Designing a minibinder against an IS110-like transposase domain

A phenylalanine at the end of a helix, with loops close by, is the landmark of this site on a bacterial transposase IS110-like N-terminal domain-containing protein.

Target sequence: MSKEISMKKSSRMSVIHPHAAGVDIGAEFHVVAVPPDADAAPVRTFQRFTADLHRMSDWLKTCHITTIAMESTGVYWLPAFEIPEAAGFNVILVNAREAKNVPGRKTDVNDAQWLQKLHSFGLLRASFRPEHDISVLRSYLR

Starting minibinder, 63 residues: SDDEAYRITQRELRAKLRRYRREGASEGAIYTAERFVKRLREYYENGSPAFRELLALAQEYLQ

A model of the two together, with the target as the first chain:
Amino acid sequence: MSKEISMKKSSRMSVIHPHAAGVDIGAEFHVVAVPPDADAAPVRTFQRFTADLHRMSDWLKTCHITTIAMESTGVYWLPAFEIPEAAGFNVILVNAREAKNVPGRKTDVNDAQWLQKLHSFGLLRASFRPEHDISVLRSYLR
Amino acid sequence: SDDEAYRITQRELRAKLRRYRREGASEGAIYTAERFVKRLREYYENGSPAFRELLALAQEYLQ
Repeated sequence: MSKEISMKKSSRMSVIHPHAAGVDIGAEFHVVAVPPDADAAPVRTFQRFTADLHRMSDWLKTCHITTIAMESTGVYWLPAFEIPEAAGFNVILVNAREAKNVPGRKTDVNDAQWLQKLHSFGLLRASFRPEHDISVLRSYLR
Repeated sequence: SDDEAYRITQRELRAKLRRYRREGASEGAIYTAERFVKRLREYYENGSPAFRELLALAQEYLQ
């Protein structure tokens, strides 16, 4: 056992992504989770339309979120990815089945909270490289 | 102690990773096990105050 002081010097690495959110993409609405201490109501829902996604991004800014993990389901994830990315968030897309199949989730933890927790500790694999694919698409559309 | 809990949990994580590889688990399952091994080591070695939270999550993951 080493002596003492270096543990305090390391305290600023409390989690890999201390400002991480999780988004459970739904056909009608999205469930969004921020760290439990970031807001008095750390789990909220937003509808899937453009105005709702801007309100989601605004709320995430008030929570000081910098990075978002979201499950992909169908085609509804794309606007939910693009709008926060344009607002400056780092967004990763994860395979819904892979995230759901990680063992150890307590029964009172929903999918968005589970994503948030896994993302905060850097435990999720991005299943898609969105900045490359979206950059290529945007270049083509010029 | 944190040292003993780390050694036991890390041994179990590495055993889980070996089983996943042997049994042909999905790429995602193997990646997650690999990340648990890596992140728990990093938090332990850096003396992160969140080490105990990650340790508890790893222990839940192993159940």

Every structure and outcome here is computed, so each is at best a plausible estimate and none is a measurement. Each candidate makes one or two swaps in the baseline, the best binder so far. Residues belong to the binder unless marked as the target's.

Candidate 1. What comes of F to A at position 36, in helix 2, with G to D at position 47, in a loop? Prediction: The candidate ranks far lower, and the baseline stays. F36 rests against target L123, while G47 has no lasting contact; after the swaps, the binder cannot be placed reliably. Removing a large nonpolar ring is a plausible cause, though losing a flexible glycine could also strain the loop.

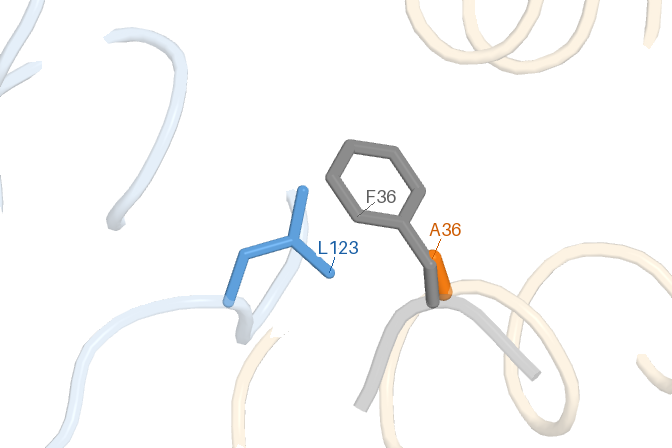
F to A at position 36 beside target L123, with the old side chain gray, the new one orange and the target blue. Only one of the repeated predictions is pictured each time, with dashes for its possible hydrogen bonds; the text follows the consensus of the predictions, so the two can differ.

Candidate 2. How does the binder fare with Y to E at position 31, in helix 2, and Y to V at position 61, in helix 3? Prediction: The modelled interaction gets much weaker, and neither swap is kept. Y31 lies against target R125 and Y61 against target P103, and without them no dependable arrangement emerges. Flat rings suit both arginine and proline, and glutamate and valine may be poor substitutes for that surface.

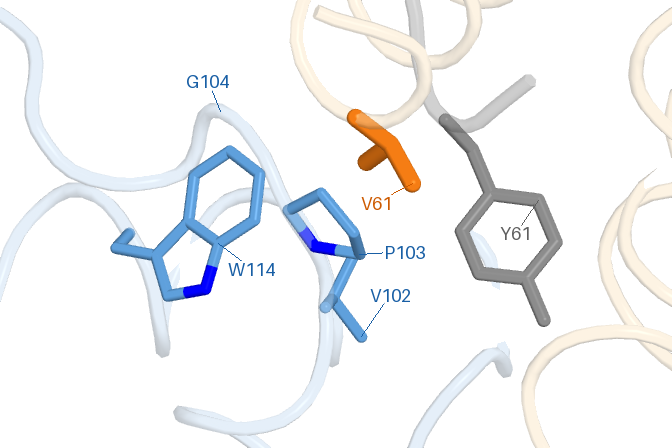
Y to V at position 61, with target V102, P103, G104 and W114.

Candidate 3. What about Y to G at position 20, in helix 1, with Y to R at position 31? Prediction: This pair comes out far behind and is dropped. Its placement on the target is uncertain. Arginine would put a positive charge where Y31 meets the positive target R125. Y20 has no regular target partner, but glycine there could loosen the helix.

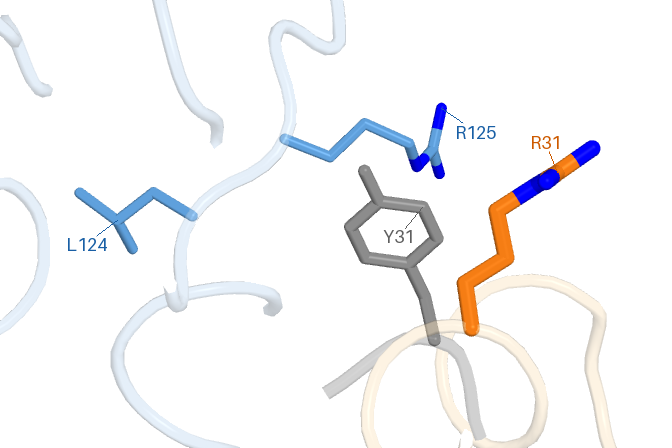
Y to R at position 31, near target L124 and R125.

Candidate 4. What follows from K to E at position 16, in helix 1, and Y to M at position 31? Prediction: The candidate is far inferior by the score, so the baseline holds. No convincing complex forms. Since K16 makes no consistent contact, suspicion falls on losing the ring against target R125, although the charge reversal in helix 1 cannot be excluded.

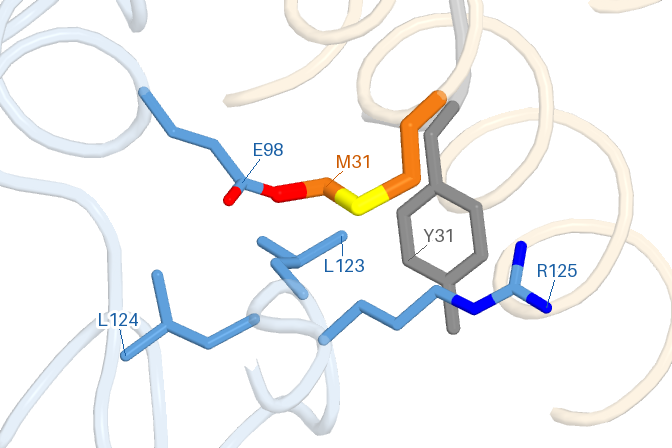
Y to M at position 31, with target E98, L123, L124 and R125.

Candidate 5. What happens with F to Y at position 36 and R to Y at position 39, both in helix 2? Prediction: The candidate ranks lower and is set aside. Both original residues touch target L123, and R39 also meets target I16 and hydrogen-bonds to the backbone of target G122. The new contacts are too uncertain to read. A hydroxyl may be unwelcome beside leucine, or a rigid ring may fit poorly at 39.

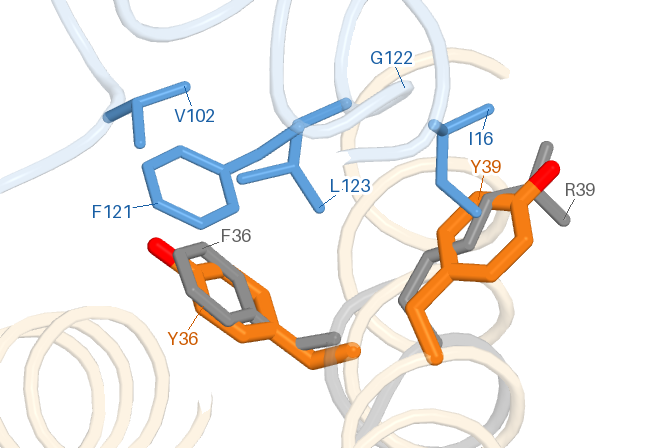
R to Y at position 39 and F to Y at position 36, with target I16, V102, F121, G122 and L123.

Candidate 6. Where does R to N at position 39 lead, together with E to Q at position 60, in helix 3? Prediction: The pair comes out ahead and becomes the baseline. N39 trades arginine's contacts for a hydrogen bond to the backbone of target F121, and Q60 gives up a salt bridge to target K106. E27 gains a salt bridge to target R125, and G28 and T32 engage target N101, while some contacts with target M13, S14 and V102 lapse. The shorter asparagine may let helix 2 settle differently, but neither swap is tested alone.

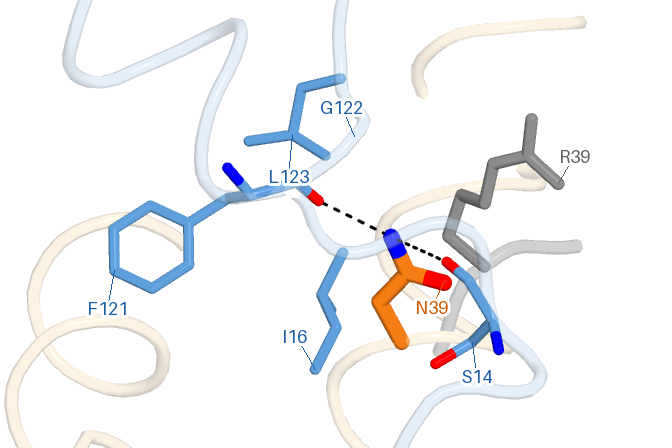
R to N at position 39, with target I16, F121, G122 and L123.

Candidate 7. What is the effect of E to Q at position 27 and G to N at position 28, in helix 2? Prediction: The modelled interaction gets far weaker, and both are discarded. In the baseline, E27 pairs with target R125 and the G28 backbone hydrogen-bonds to target N101; the candidate finds no trustworthy position. Glutamine removes the charge, and asparagine may crowd a close approach.

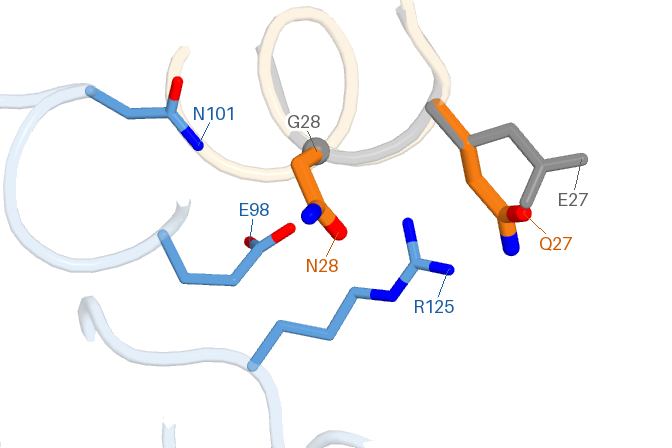
G to N at position 28 and E to Q at position 27, laid onto the earlier pose, with target E98, N101 and R125.

Candidate 8. How do E to P at position 27 and Y to H at position 43, both in helix 2, compare with the baseline? Prediction: The candidate is inferior by the score and is not kept. P27 only grazes target R125, and the G28 and T32 contacts with target N101 disappear. H43 still meets target I16 but loses target F121. Both the missing salt bridge and a smaller, polar ring on a nonpolar patch could contribute.

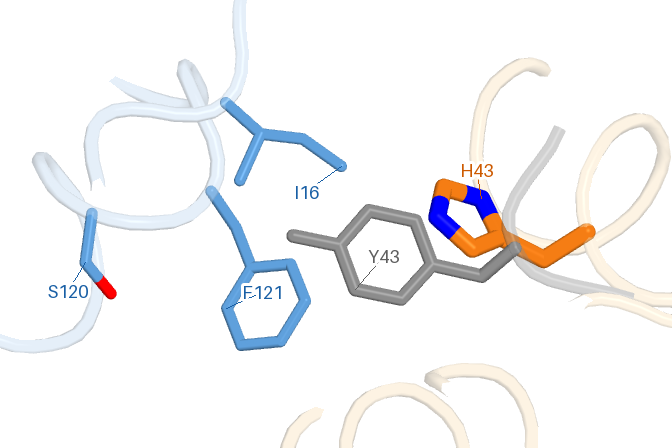
Y to H at position 43, with target I16, S120 and F121.

Candidate 9. And E to P at position 27 with T to I at position 32, in the same helix? Prediction: This combination ranks far lower, leaving the baseline unchanged. The binder has no clear placement. Proline cannot form the salt bridge to target R125, and isoleucine may be too bulky or too nonpolar where T32 sits against target N101.

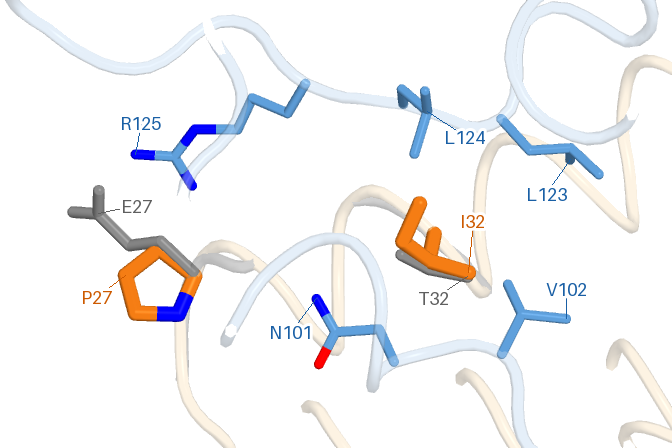
T to I at position 32 and E to P at position 27, laid onto the earlier pose, with target N101, V102, L123 and R125.

Candidate 10. What do R to E at position 14, in helix 1, and A to Q at position 29, in helix 2, bring? Prediction: The candidate is superior by the score, and both swaps carry forward. Position 14 has no persistent target contact before or after, and position 29 only brushes target N101 either way. The contacts do not explain the gain.

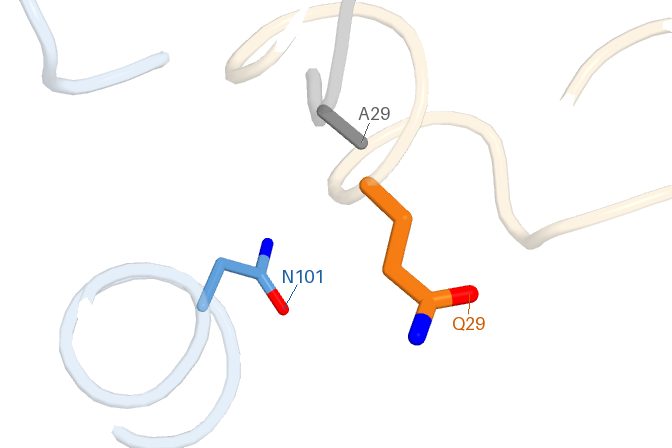
A to Q at position 29, beside target N101.

Candidate 11. What does Y to L at position 43 do on its own? Prediction: The modelled interaction gets much stronger, making this the baseline. Like tyrosine, leucine nestles against target V15, I16 and F121, though it gives up the hydrogen bond to the backbone of target I16. Nearby, S48 gains a bond to the backbone of target M13, and P49 meets target S14. A compact, wholly nonpolar side chain probably fits this patch better and lets the binder's loop draw in.

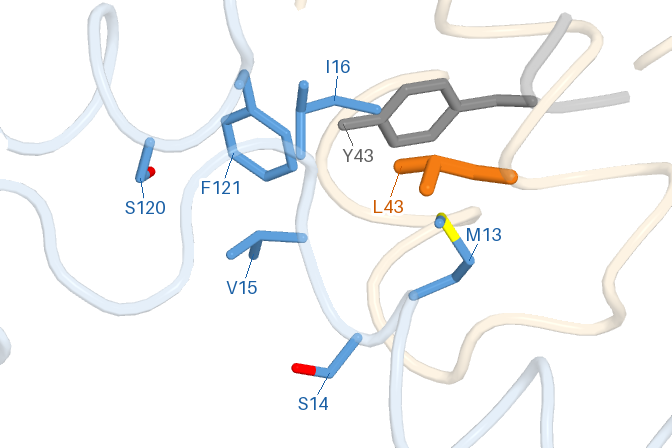
Y to L at position 43, with target M13, S14, V15, I16 and F121.

Candidate 12. How does helix 3 take A to L at position 50 and E to F at position 53? Prediction: The pair comes out far behind and is dropped. A50 sits against target F121, whereas L50 hardly reaches it. F53 keeps target F121 but loses the salt bridge to target K117. N39 and S48 also lose hydrogen bonds to the target backbone, although Q60 gains one. Added bulk may displace the neighboring loop, compounding the loss of charge.

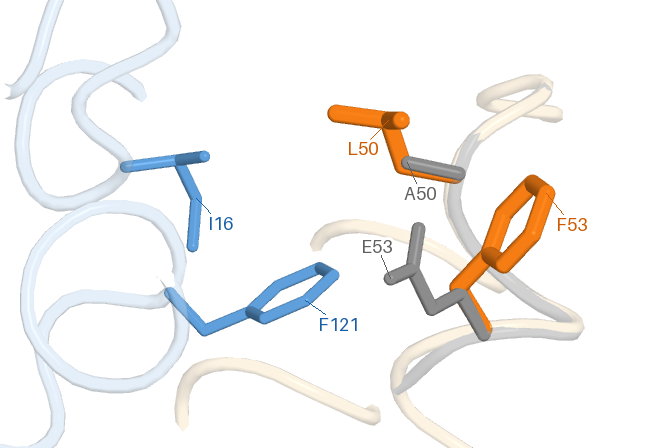
A to L at position 50 and E to F at position 53, with the old binder laid onto the new pose beside target I16 and F121.

Candidate 13. What about G to N at position 28 alone? Prediction: The predicted effect is negative, so glycine stays. N28 touches target E98 and hydrogen-bonds to target R125, but the backbone bond to target N101 is gone. The close approach that glycine allows seems to be worth more than the new side-chain contacts.

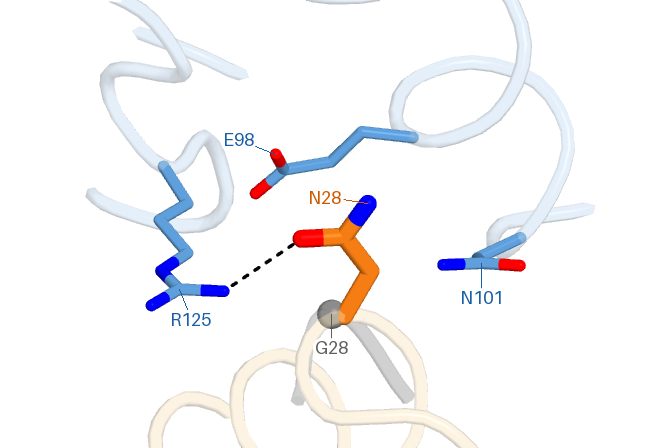
G to N at position 28, with target E98, N101 and R125.

Candidate 14. What results from F to R at position 36 and, in helix 3, L to I at position 54? Prediction: The candidate ranks far lower and goes no further. F36 covers target V102 and L123, and L54 leans on target F121; with the swaps, the complex is poorly defined. Arginine would bring charge to a nonpolar surface, and isoleucine's branching may also disturb the fit.

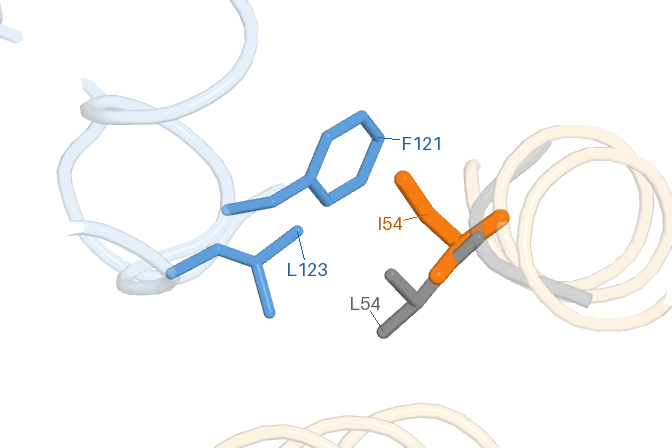
L to I at position 54, laid onto the earlier pose, with target F121 and L123.

Candidate 15. How do E to H at position 42, in helix 2, and E to G at position 53 turn out? Prediction: The predicted effect is strongly negative, and the baseline stands. H42 makes fuller contact with target I16, but G53 loses target K117 and scarcely meets target F121. A50 also leaves target F121, and S48 loses its bond to target M13. Glycine removes both charge and packing surface, and may destabilize helix 3.

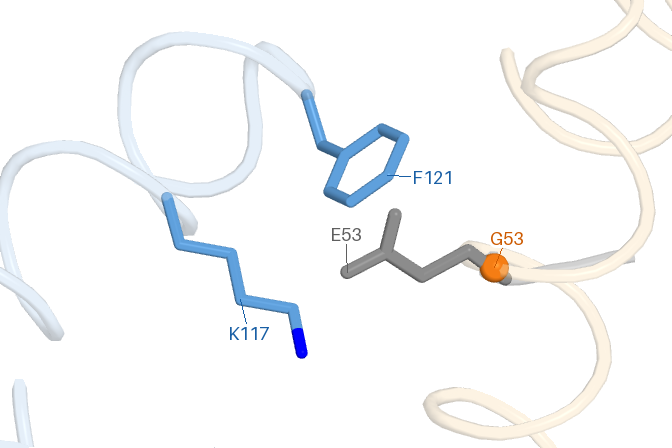
E to G at position 53, with target K117 and F121.

Candidate 16. Where do Y to D at position 31 and E to M at position 53 leave the design? Prediction: It comes out behind, and neither is adopted. D31 retains target R125 but loses target L124. M53 lies against target K117 and F121 without the salt bridge. R35 picks up contacts with target L124 and R125, while Y61 leaves target P103. Retained packing and help from R35 may cushion the loss.

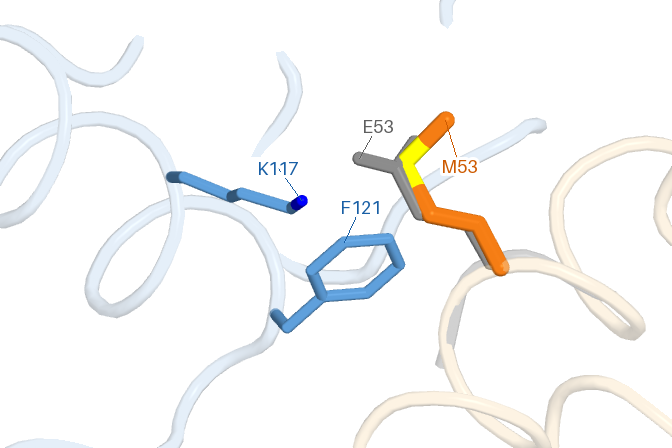
E to M at position 53, with target K117 and F121.

Candidate 17. What comes of S to T at position 48, in the loop, with A to I at position 50? Prediction: The modelled interaction gets weaker, so the baseline remains. S48 hydrogen-bonds to the backbone of target M13 and S14, whereas T48 merely skims target R12. I50 keeps target F121. New contacts appear with target V15 and P103, but Y31, N39 and P49 each give one up. The larger side chains may shift a closely fitted region.

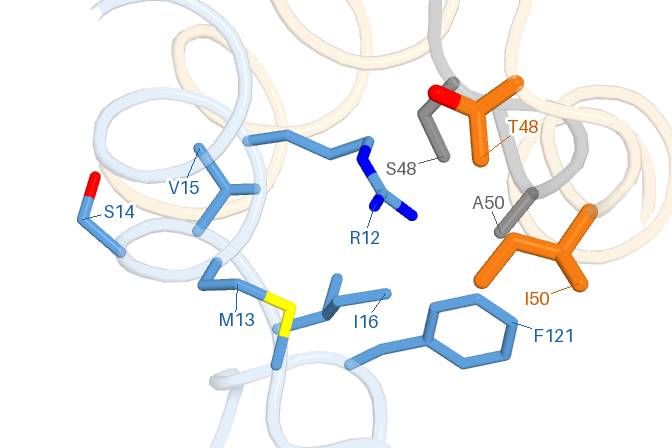
A to I at position 50 and S to T at position 48, with target R12, M13, S14 and F121.

Candidate 18. What does T to S at position 32 do by itself? Prediction: It is far inferior by the score, and threonine is retained. T32 presses against target N101, while S32 makes only glancing contact with target N101, V102 and L123. Serine keeps the hydroxyl, so threonine's methyl group probably supplies the fit.

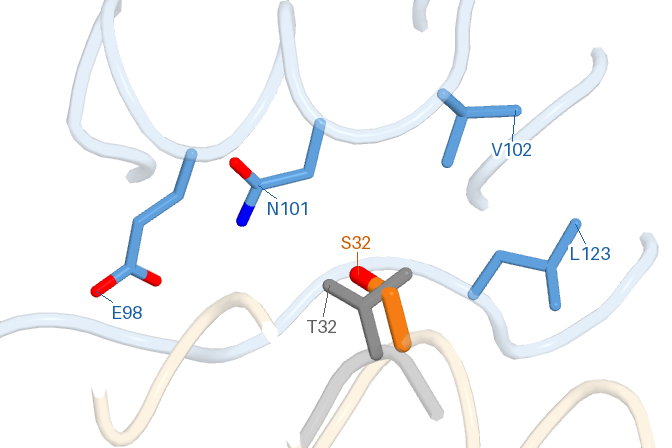
T to S at position 32, with target E98, N101, V102 and L123.

The best design overall is candidate 11, which ranks far higher than the start in the prediction. It carries R to E at position 14, A to Q at position 29, R to N at position 39, Y to L at position 43 and E to Q at position 60.

Final sequence: SDDEAYRITQRELEAKLRRYRREGASEGQIYTAERFVKNLRELYENGSPAFRELLALAQQYLQ

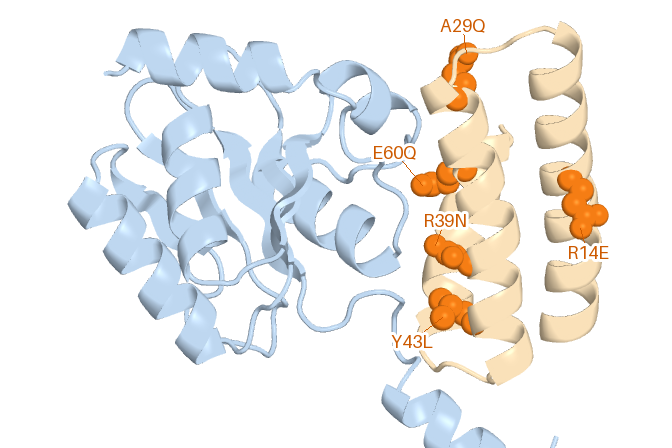
The whole final complex, with the target pale blue, the binder pale orange and the side chains that differ from the start as orange spheres.

What does this target want from a binder? The predictions favor a nonpolar core on helices 2 and 3. Leucine at 43, against target V15, I16 and F121, has the clearest support. A small A50, with L54 and L57, surrounds target F121, and F36 covers target V102 and L123. Tyrosines at 31 and 61 lie against target R125 and P103, though they and F36 are tested only in paired swaps.

Around that core, the predictions favor small or short residues: glycine at 28 and threonine at 32 against target N101, and asparagine at 39 and serine at 48 bonding to the target backbone. Glutamates at 27 and 53 complement target R125 and K117. The changes to avoid, by the same predictions, are enlarging 28, trimming 32 and, on the less certain evidence of paired swaps, adding bulk at 48 or 50, removing either salt bridge or replacing the aromatic residues at 31, 36 and 61.